Student: Which surface of MLP-like protein 43 isoform X7, from Arachis ipaensis, does this minibinder cover?

Target sequence: MAISGNISVEVVIQVPASKLFHILAKEFHNIQNICERVHGANLHEGDDWHCTDSVKHWTCHIDGKVITFKERIEAIDEEKKLIKYSIFDGDIGQNYKLFKDNVQVTETNNESASVKWTIEYEKINEDVKSPYGYLEFLEKSTIEVGDHLHKA

Starting binder: MPRVYEFNIKRKVKKKDVEEGTLKILLDASEYIARLSASSSLRIDIDVYEYDDDDDDVTVRIVIRIYRV

Predicted starting complex, target first:
């Protein structure tokens, strides 16, 4: 019995699209200093945090507990402002055969951007919950980044 | 503040289990939807699709779209 899904959230942030994408593409290592739900993030494989095929080890508070997982950048499209990741090992690899996410940044006007996170997944069995908690983590962390950049 | 959520869930079941499979998808999403509803009123669209596969299998696809009101 195969259970798969594609879940997303789209949020408008009052920060220019290029500034927001720069953080995601070139300064993503710094979100552990901004987002309360990111307890740690370390480069695991590769020489550069922000290159395709680099692997990071994350420790995050999701769904009321601290979990760990690895993340690989699969693609960076600067023209589209789109980054694709695969998520594996740790608590994620124990529950999902497939777990990929991506972030699409889209300009809404000169001073705001839409950020859409999408998770594509396949559960190992039907007892596993869909990753709504992970989506919530991405949503809330994105808002924290926006607040940091906007200087609320 | 437009915040849009979309959940597109697929489940392969036997034809006799379509109702149970649909319920499981909805229940799986329900806790998160309840959390969202605590902070604002929501408009929720639910589209349910059923596709016959080969033999006695059916794919149930549910699309949930959530808008803050």
């Amino acid at each position: 019995m195969a259970i798969s899904g594609n879940i997303s959230v789209e949020v408008v942030i009052q920060v220019p699209a290029s500034k927001l994408f720069h953080i995601l593409a070139k300064e993503f290592h710094n979100i552990q200093n901004i987002c309360e739900r990111v307890h740690g993030a370390n480069l695991h494989e590769g020489d550069d945090w922000h290159c395709t095929d680099s692997v990071k080890h994350w420790t995050c508070h999701i769904d009321g507990k601290v979990i760990t997982f690895k993340e690989r950048i699969e693609a960076i499209d600067e023209e589209k402002k789109l980054i694709k990741y695969s998520i594996f090992d740790g608590d994620i690899g124990q529950n999902y055969k497939l777990f990929k996410d991506n972030v699409q940044v889209t300009e809404t006007n000169n001073e705001s951007a839409s950020v859409k996170w999408t998770i594509e997944y396949e559960k190992i069995n039907e007892d596993v919950k869909s990753p709504y908690g992970y989506l919530e983590f991405l949503e809330k962390s994105t808002i924290e980044v926006g607040d940091h950049l906007h200087k609320a | 503040m437009p915040r849009v959520y979309e959940f597109n869930i697929k489940r392969k079941v036997k034809k006799k289990d379509v109702e149970e499979g649909t319920l499981k998808i909805l229940l799986d999403a329900s806790e998160y939807i309840a959390r969202l509803s605590a902070s604002s009123s929501l408009r929720i669209d639910i589209d349910v699709y059923e596709y016959d596969d080969d033999d006695d299998d059916v794919t149930v696809r549910i699309v949930i779209r959530i808008y803050r009101v």

Tutor: It covers the target's first strand, a nearby loop and the helix running on from that loop. The binder's first strand pairs with the target's through backbone hydrogen bonds, while its helix lies against the loop and target Y132 and E136. All structures and outcomes here are computed, with each effect judged from a modelled interface rather than measured.

Student: What do the binder mutations N8A and K12E do?

Tutor: Predicted affinity is about the same, so the starting design remains the current lead. Both positions keep their backbone hydrogen bonds, to target N6 and A2 respectively. Such bonds need no particular side chain, which may explain the tolerance.

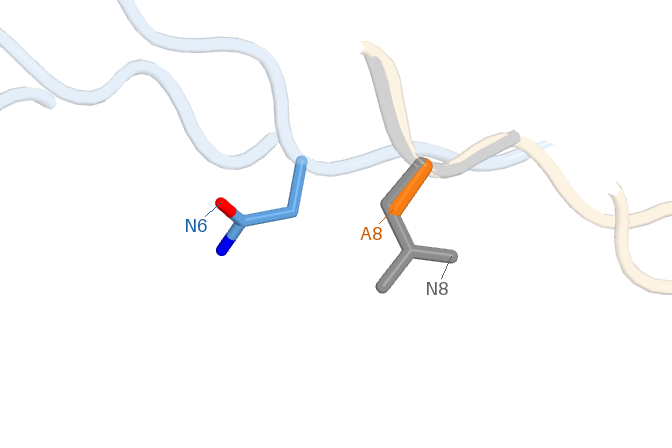
N8A is shown beside target N6, with the old side chain gray, the new one orange and target residues blue. These views use one predicted model apiece and draw its polar contacts as dashes; the discussion ignores those that don't recur across predictions.

Student: And R3T with E6V?

Tutor: Predicted affinity is higher, and this becomes the current lead. In the binder's opening loop, threonine gives up arginine's contact with target V11 and salt bridge to target E139, but binder R68 now pairs with E139. Binder V6 keeps the backbone bond to target S8. Both new residues favor extended backbones, which might steady the pairing, though neither is tested alone.

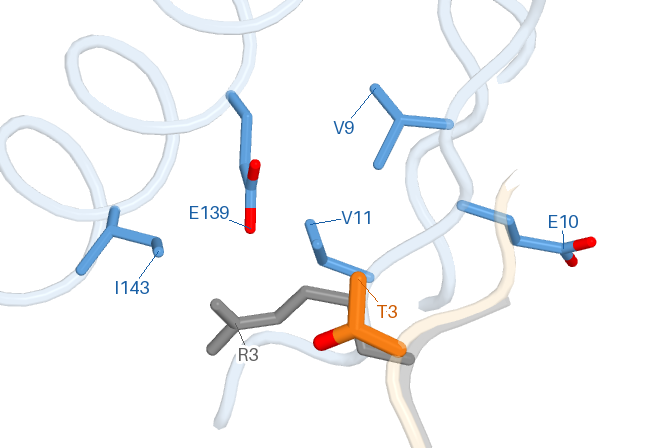
R3T is shown with target V9, E10, V11, E139 and I143.

Student: What about N8E, D28I and Y32N?

Tutor: This mutant is far less likely to bind, by the model. On the binder helix, isoleucine cannot make D28's salt bridge to target K123 or its hydrogen bonds to target S130 and Y132. The smaller N32 still touches target Y132 but loses target E136. Binder E8 keeps its contacts, so I suspect the helix mutations.

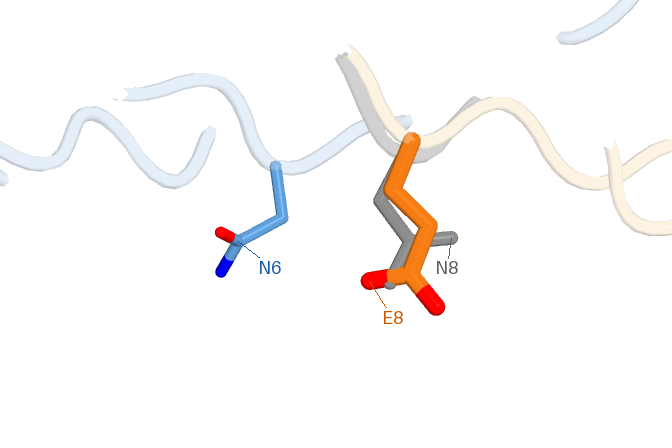
N8E is shown beside target N6.

Student: Suppose we combine N8D and Y49G?

Tutor: The prediction hardly moves, and neither is kept. Aspartate resembles asparagine in shape and meets target N6 in the same way. Position 49, on the binder's second strand, has no lasting contact with the target.

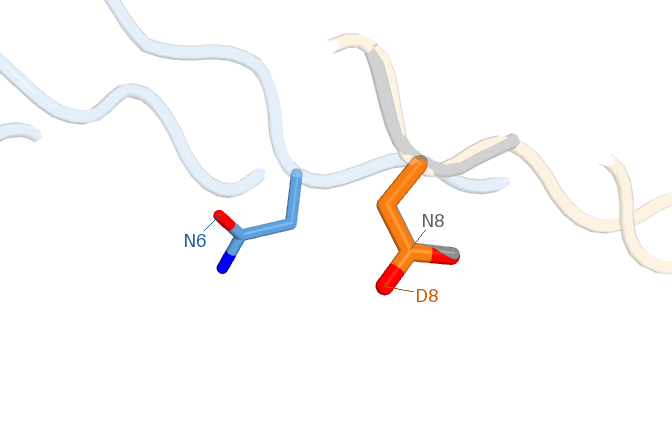
N8D is shown next to target N6.

Student: How does N8D fare with I9V and R35K?

Tutor: Predicted affinity rises, and all three enter the current lead. Binder D8 still meets target N6, the smaller V9 only brushes the target, and K35 preserves the helix's salt bridge to target E136. The contacts don't explain the gain, and no single mutation can take the credit.

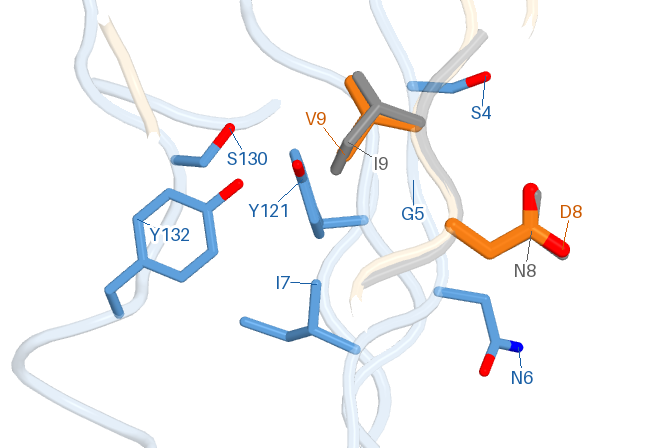
N8D and I9V are shown with target S4, G5, N6, I7, Y121, S130 and Y132.

Student: What happens with D8H, V9M and R11E?

Tutor: The model gives a lower affinity. Binder positions 8 and 9 keep similar contacts, but R11E replaces a salt bridge to target E126 with neighboring negative charges. Binder K12 also loses its backbone bond to target A2. Repulsion may loosen that end of the strand, although the other mutations could contribute.

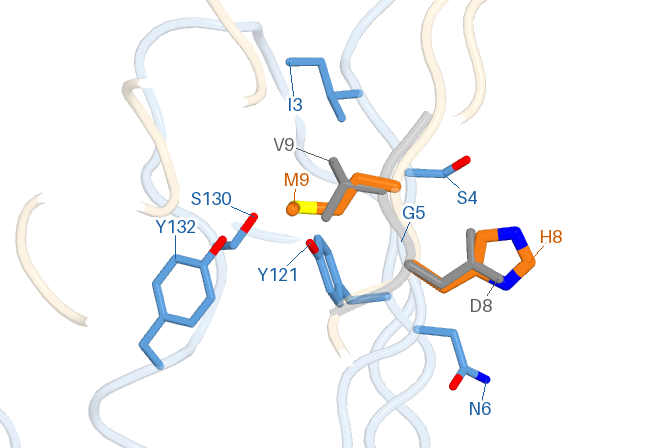
D8H and V9M are shown with target I3, S4, G5, N6, Y121, S130 and Y132.

Student: And V13P with R65N?

Tutor: Binding becomes much less likely in the model. Neither position holds onto the target before or after, yet binder R11 loses target I3 and E126, and the bond from binder K12 to target A2 disappears. Proline lacks an amide hydrogen and restricts the backbone, so it may distort the end of the first strand. An effect of R65N, on the third strand, remains possible.

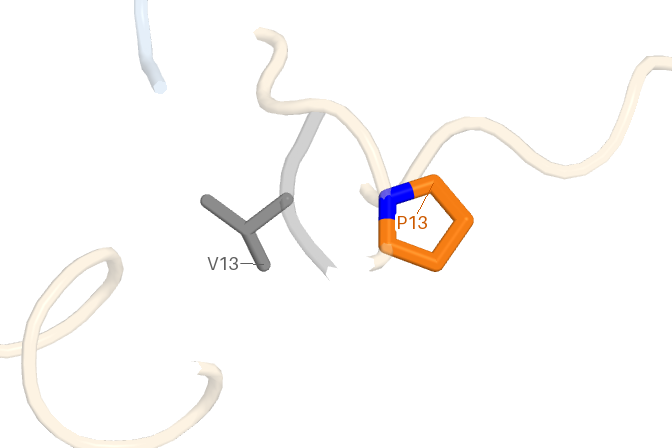
V13P is shown with the old binder laid onto the new pose and no target residue near enough to draw.

Student: What does K12R do alone?

Tutor: It leaves predicted affinity essentially unchanged and is not adopted. Arginine retains both the positive charge and the backbone bond to target A2.

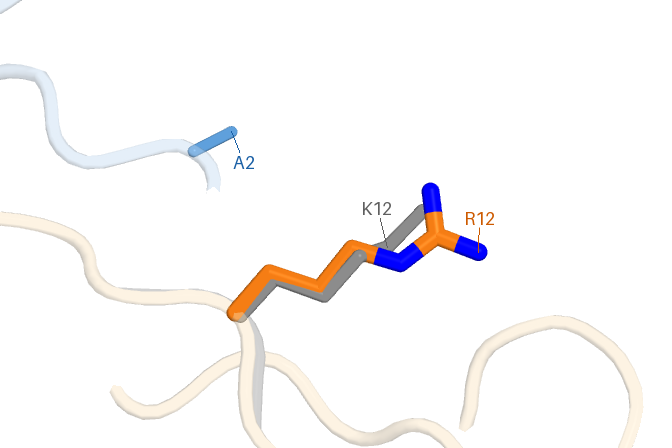
K12R is shown beside target A2.

Student: And the reverse kind of swap, R68K?

Tutor: Again the model sees no real difference, so the current lead stands. From the binder's third strand, lysine forms the same salt bridge to target E139, suggesting that either positive group serves.

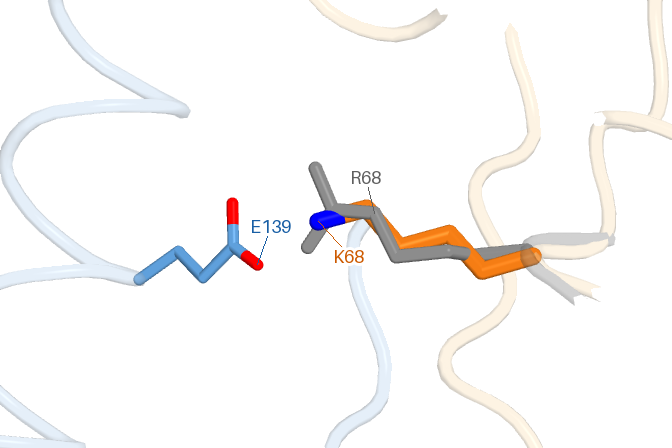
R68K is shown with target E139.

Student: How about D8E, D28G and A29L?

Tutor: Predicted affinity is far lower. Glycine has no side chain to reach target K123 and S130, and the bond from binder K12 to target A2 goes too. Binder L29 touches target Y132 as alanine does, though with more bulk. Losing D28 is a plausible cause, but both mutants lacking it also carry E8, so the evidence is not clean.

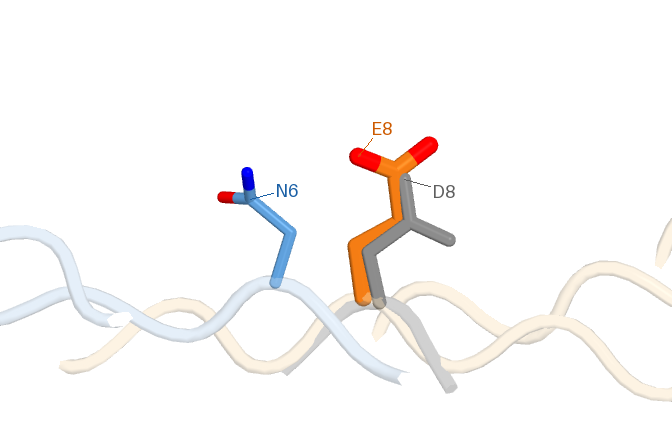
D8E is shown beside target N6.

Student: What comes of R11A by itself?

Tutor: The binder is more likely to bind, by the model, and this mutant becomes the current lead. Alanine surrenders arginine's contact with target I3 and salt bridge to target E126. Meanwhile binder V13 and E20 settle against target M1, even though E20 comes near the similarly charged E126. Perhaps removing a long side chain makes room for the target's N-terminus, which would also fit the poor result with the larger, acidic E11.

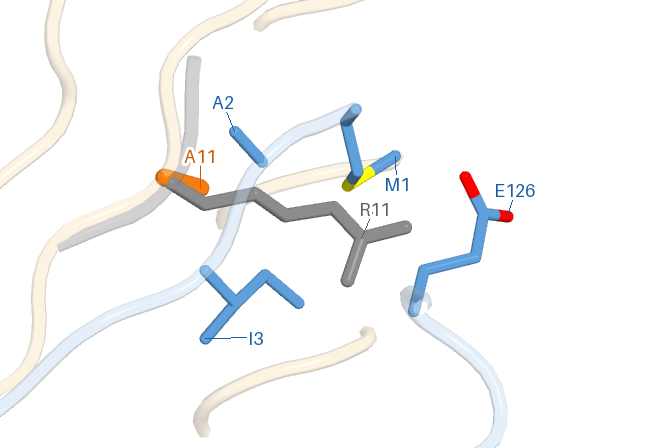
R11A is shown with target M1, A2, I3 and E126.

Student: What does R68K do in this background?

Tutor: Predicted affinity stays level, and arginine is retained. The salt bridge to target E139 survives as before.

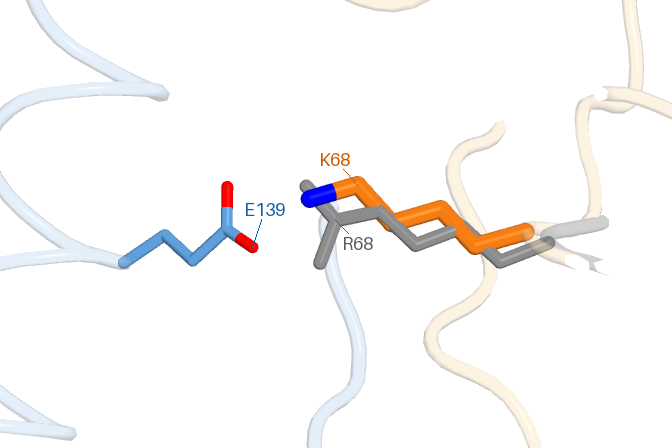
R68K is shown next to target E139.

Student: And V13P together with G21A?

Tutor: The model makes this one far less likely to bind. Binder positions 13 and 21, in the strand and helix, both lose touch with target M1, and the binder shifts. Its V4 now bonds to target S8 instead of E10, so the strands pair in a different register. Proline is the shared suspect in both V13P mutants, although alanine's added methyl could also matter.

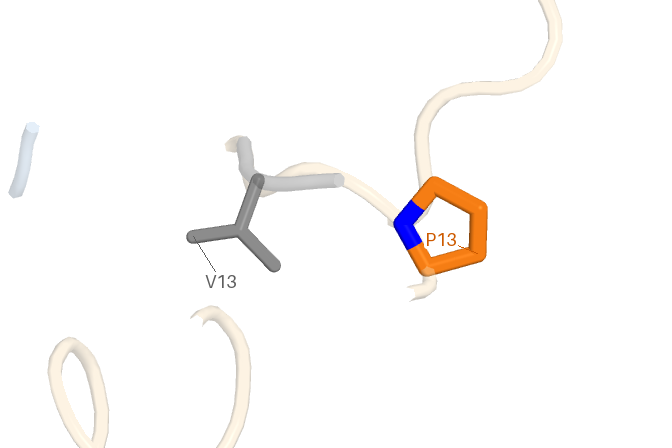
V13P is shown after laying the old binder onto the new pose, with no target residue close enough to appear.

Student: What about V4Y, S40G and V63I?

Tutor: There is no appreciable change in predicted affinity, and none is carried forward. Binder Y4 keeps the backbone bond to target E10, while positions 40 and 63, in a binder loop and the third strand, make no regular target contact.

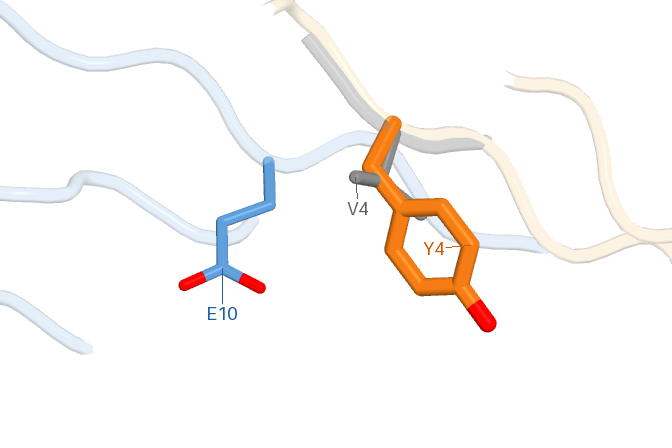
V4Y is shown beside target E10.

Student: Then V4K, Y5D and K12Y?

Tutor: Modelled affinity is about equal to the current lead's, which stays. Binder D5 loses tyrosine's contact with target V9 and hydrogen bond to target E139, and puts a negative charge near that glutamate. Positions 4 and 12 keep their backbone bonds, and Y12 adds contact with target A2. Either the gains offset the loss, or binder Y5 matters less than its contacts suggest.

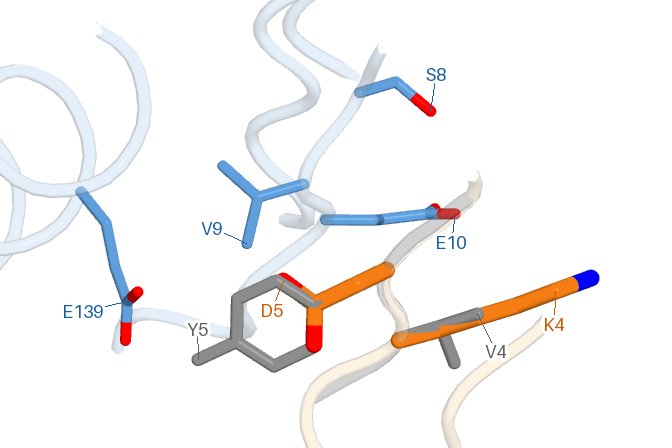
Y5D and V4K are shown with target S8, V9, E10 and E139.

Student: How do V9A, V13K and Y32R turn out?

Tutor: Predicted affinity falls, despite new salt bridges from binder K13 to target E126 and from binder R32 to target D63 and E136. Binder positions 13 and 20 lose target M1, binder K12 loses its bond to target A2, and A9 grazes less of the target than valine. Exposed charge pairs may be poor compensation for a close fit.

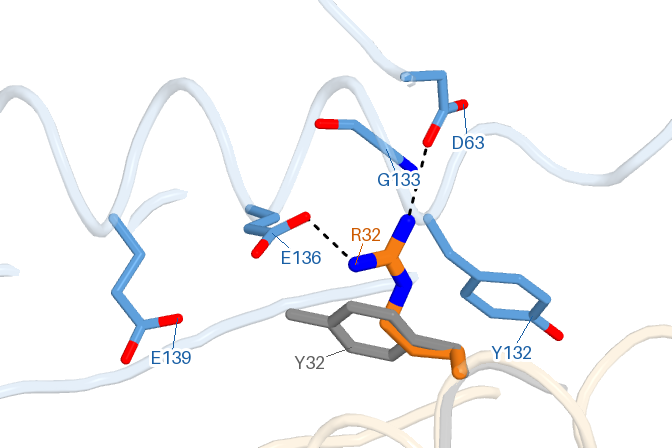
Y32R is shown with target D63, Y132, G133, E136 and E139.

Student: What if V4Y comes with V48I?

Tutor: The prediction is much the same, so neither is taken up. The backbone bond to target E10 persists, and position 48, on the binder's second strand, stays clear of the target.

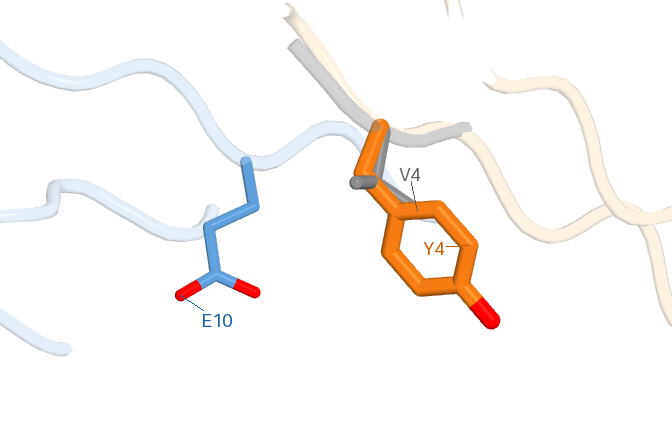
V4Y is shown next to target E10.

Student: And D8N, V9I and D45E?

Tutor: Predicted affinity holds steady, leaving the current lead in place. Binder positions 8 and 9 return to their starting residues with similar contacts, and position 45 lies off the interface. This hints that R35K contributed to the earlier gain, but the background differs now.

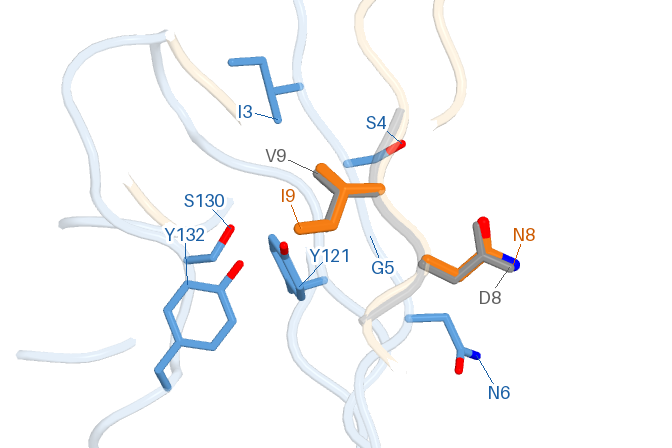
V9I and D8N are shown with target I3, S4, G5, N6, Y121, S130 and Y132.

Student: What do V4M, Y5L and Y32I do?

Tutor: They lower predicted affinity greatly. Binder M4 keeps its backbone bond, while L5 trades target E139 for Y132. Binder I32 loses target E136, and binder F7 and A29 come away from target Y132. Since another mutant tolerates losing Y5, I suspect Y32I: a branched side chain may not replace the broad ring in this cluster.

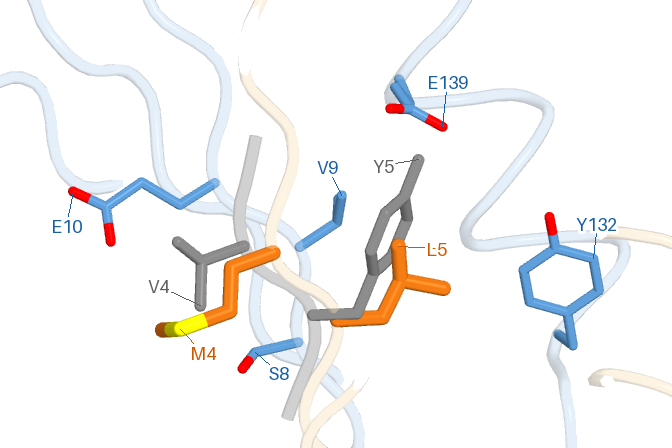
Y5L and V4M are shown with target S8, V9, E10, Y132 and E139.

Student: Which design is best overall?

Tutor: The one carrying R3T, E6V, N8D, I9V, R11A and R35K. Its predicted affinity is far higher than the starting design's, and the model is confident in its interface.

Final binder: MPTVYVFDVKAKVKKKDVEEGTLKILLDASEYIAKLSASSSLRIDIDVYEYDDDDDDVTVRIVIRIYRV

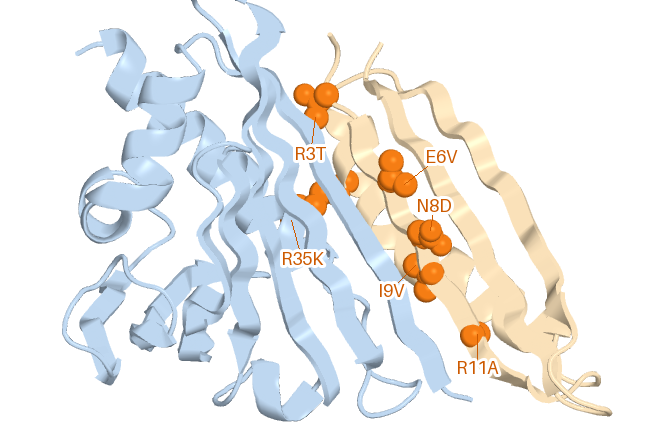
The final complex is shown with the target pale blue, the binder pale orange and side chains that differ from the start as orange spheres.

Student: So what does this target want from a binder?

Tutor: The predictions favor an unbroken strand, with binder positions 4, 6, 8, 10 and 12 bonding to the backbone of target E10, S8, N6, S4 and A2. Positions 4, 8 and 12 accept varied side chains. Valine or isoleucine suits position 9, and a small alanine at 11 with valine at 13 accommodates the target's N-terminus.

They also favor keeping binder F7, A29 and an aromatic Y32 around target Y132, and D28 to engage target K123 and S130. Positive side chains at binder positions 24, 35 and 68 meet target E126, E136 and E139, while binder E31 pairs with target K129.

The things to avoid are proline at 13, an acid at 11 and replacements for D28 or Y32, though each warning rests on combined mutations. Counting salt bridges is a poor guide here: the model prefers a binder that gives one up while fitting more closely against the target.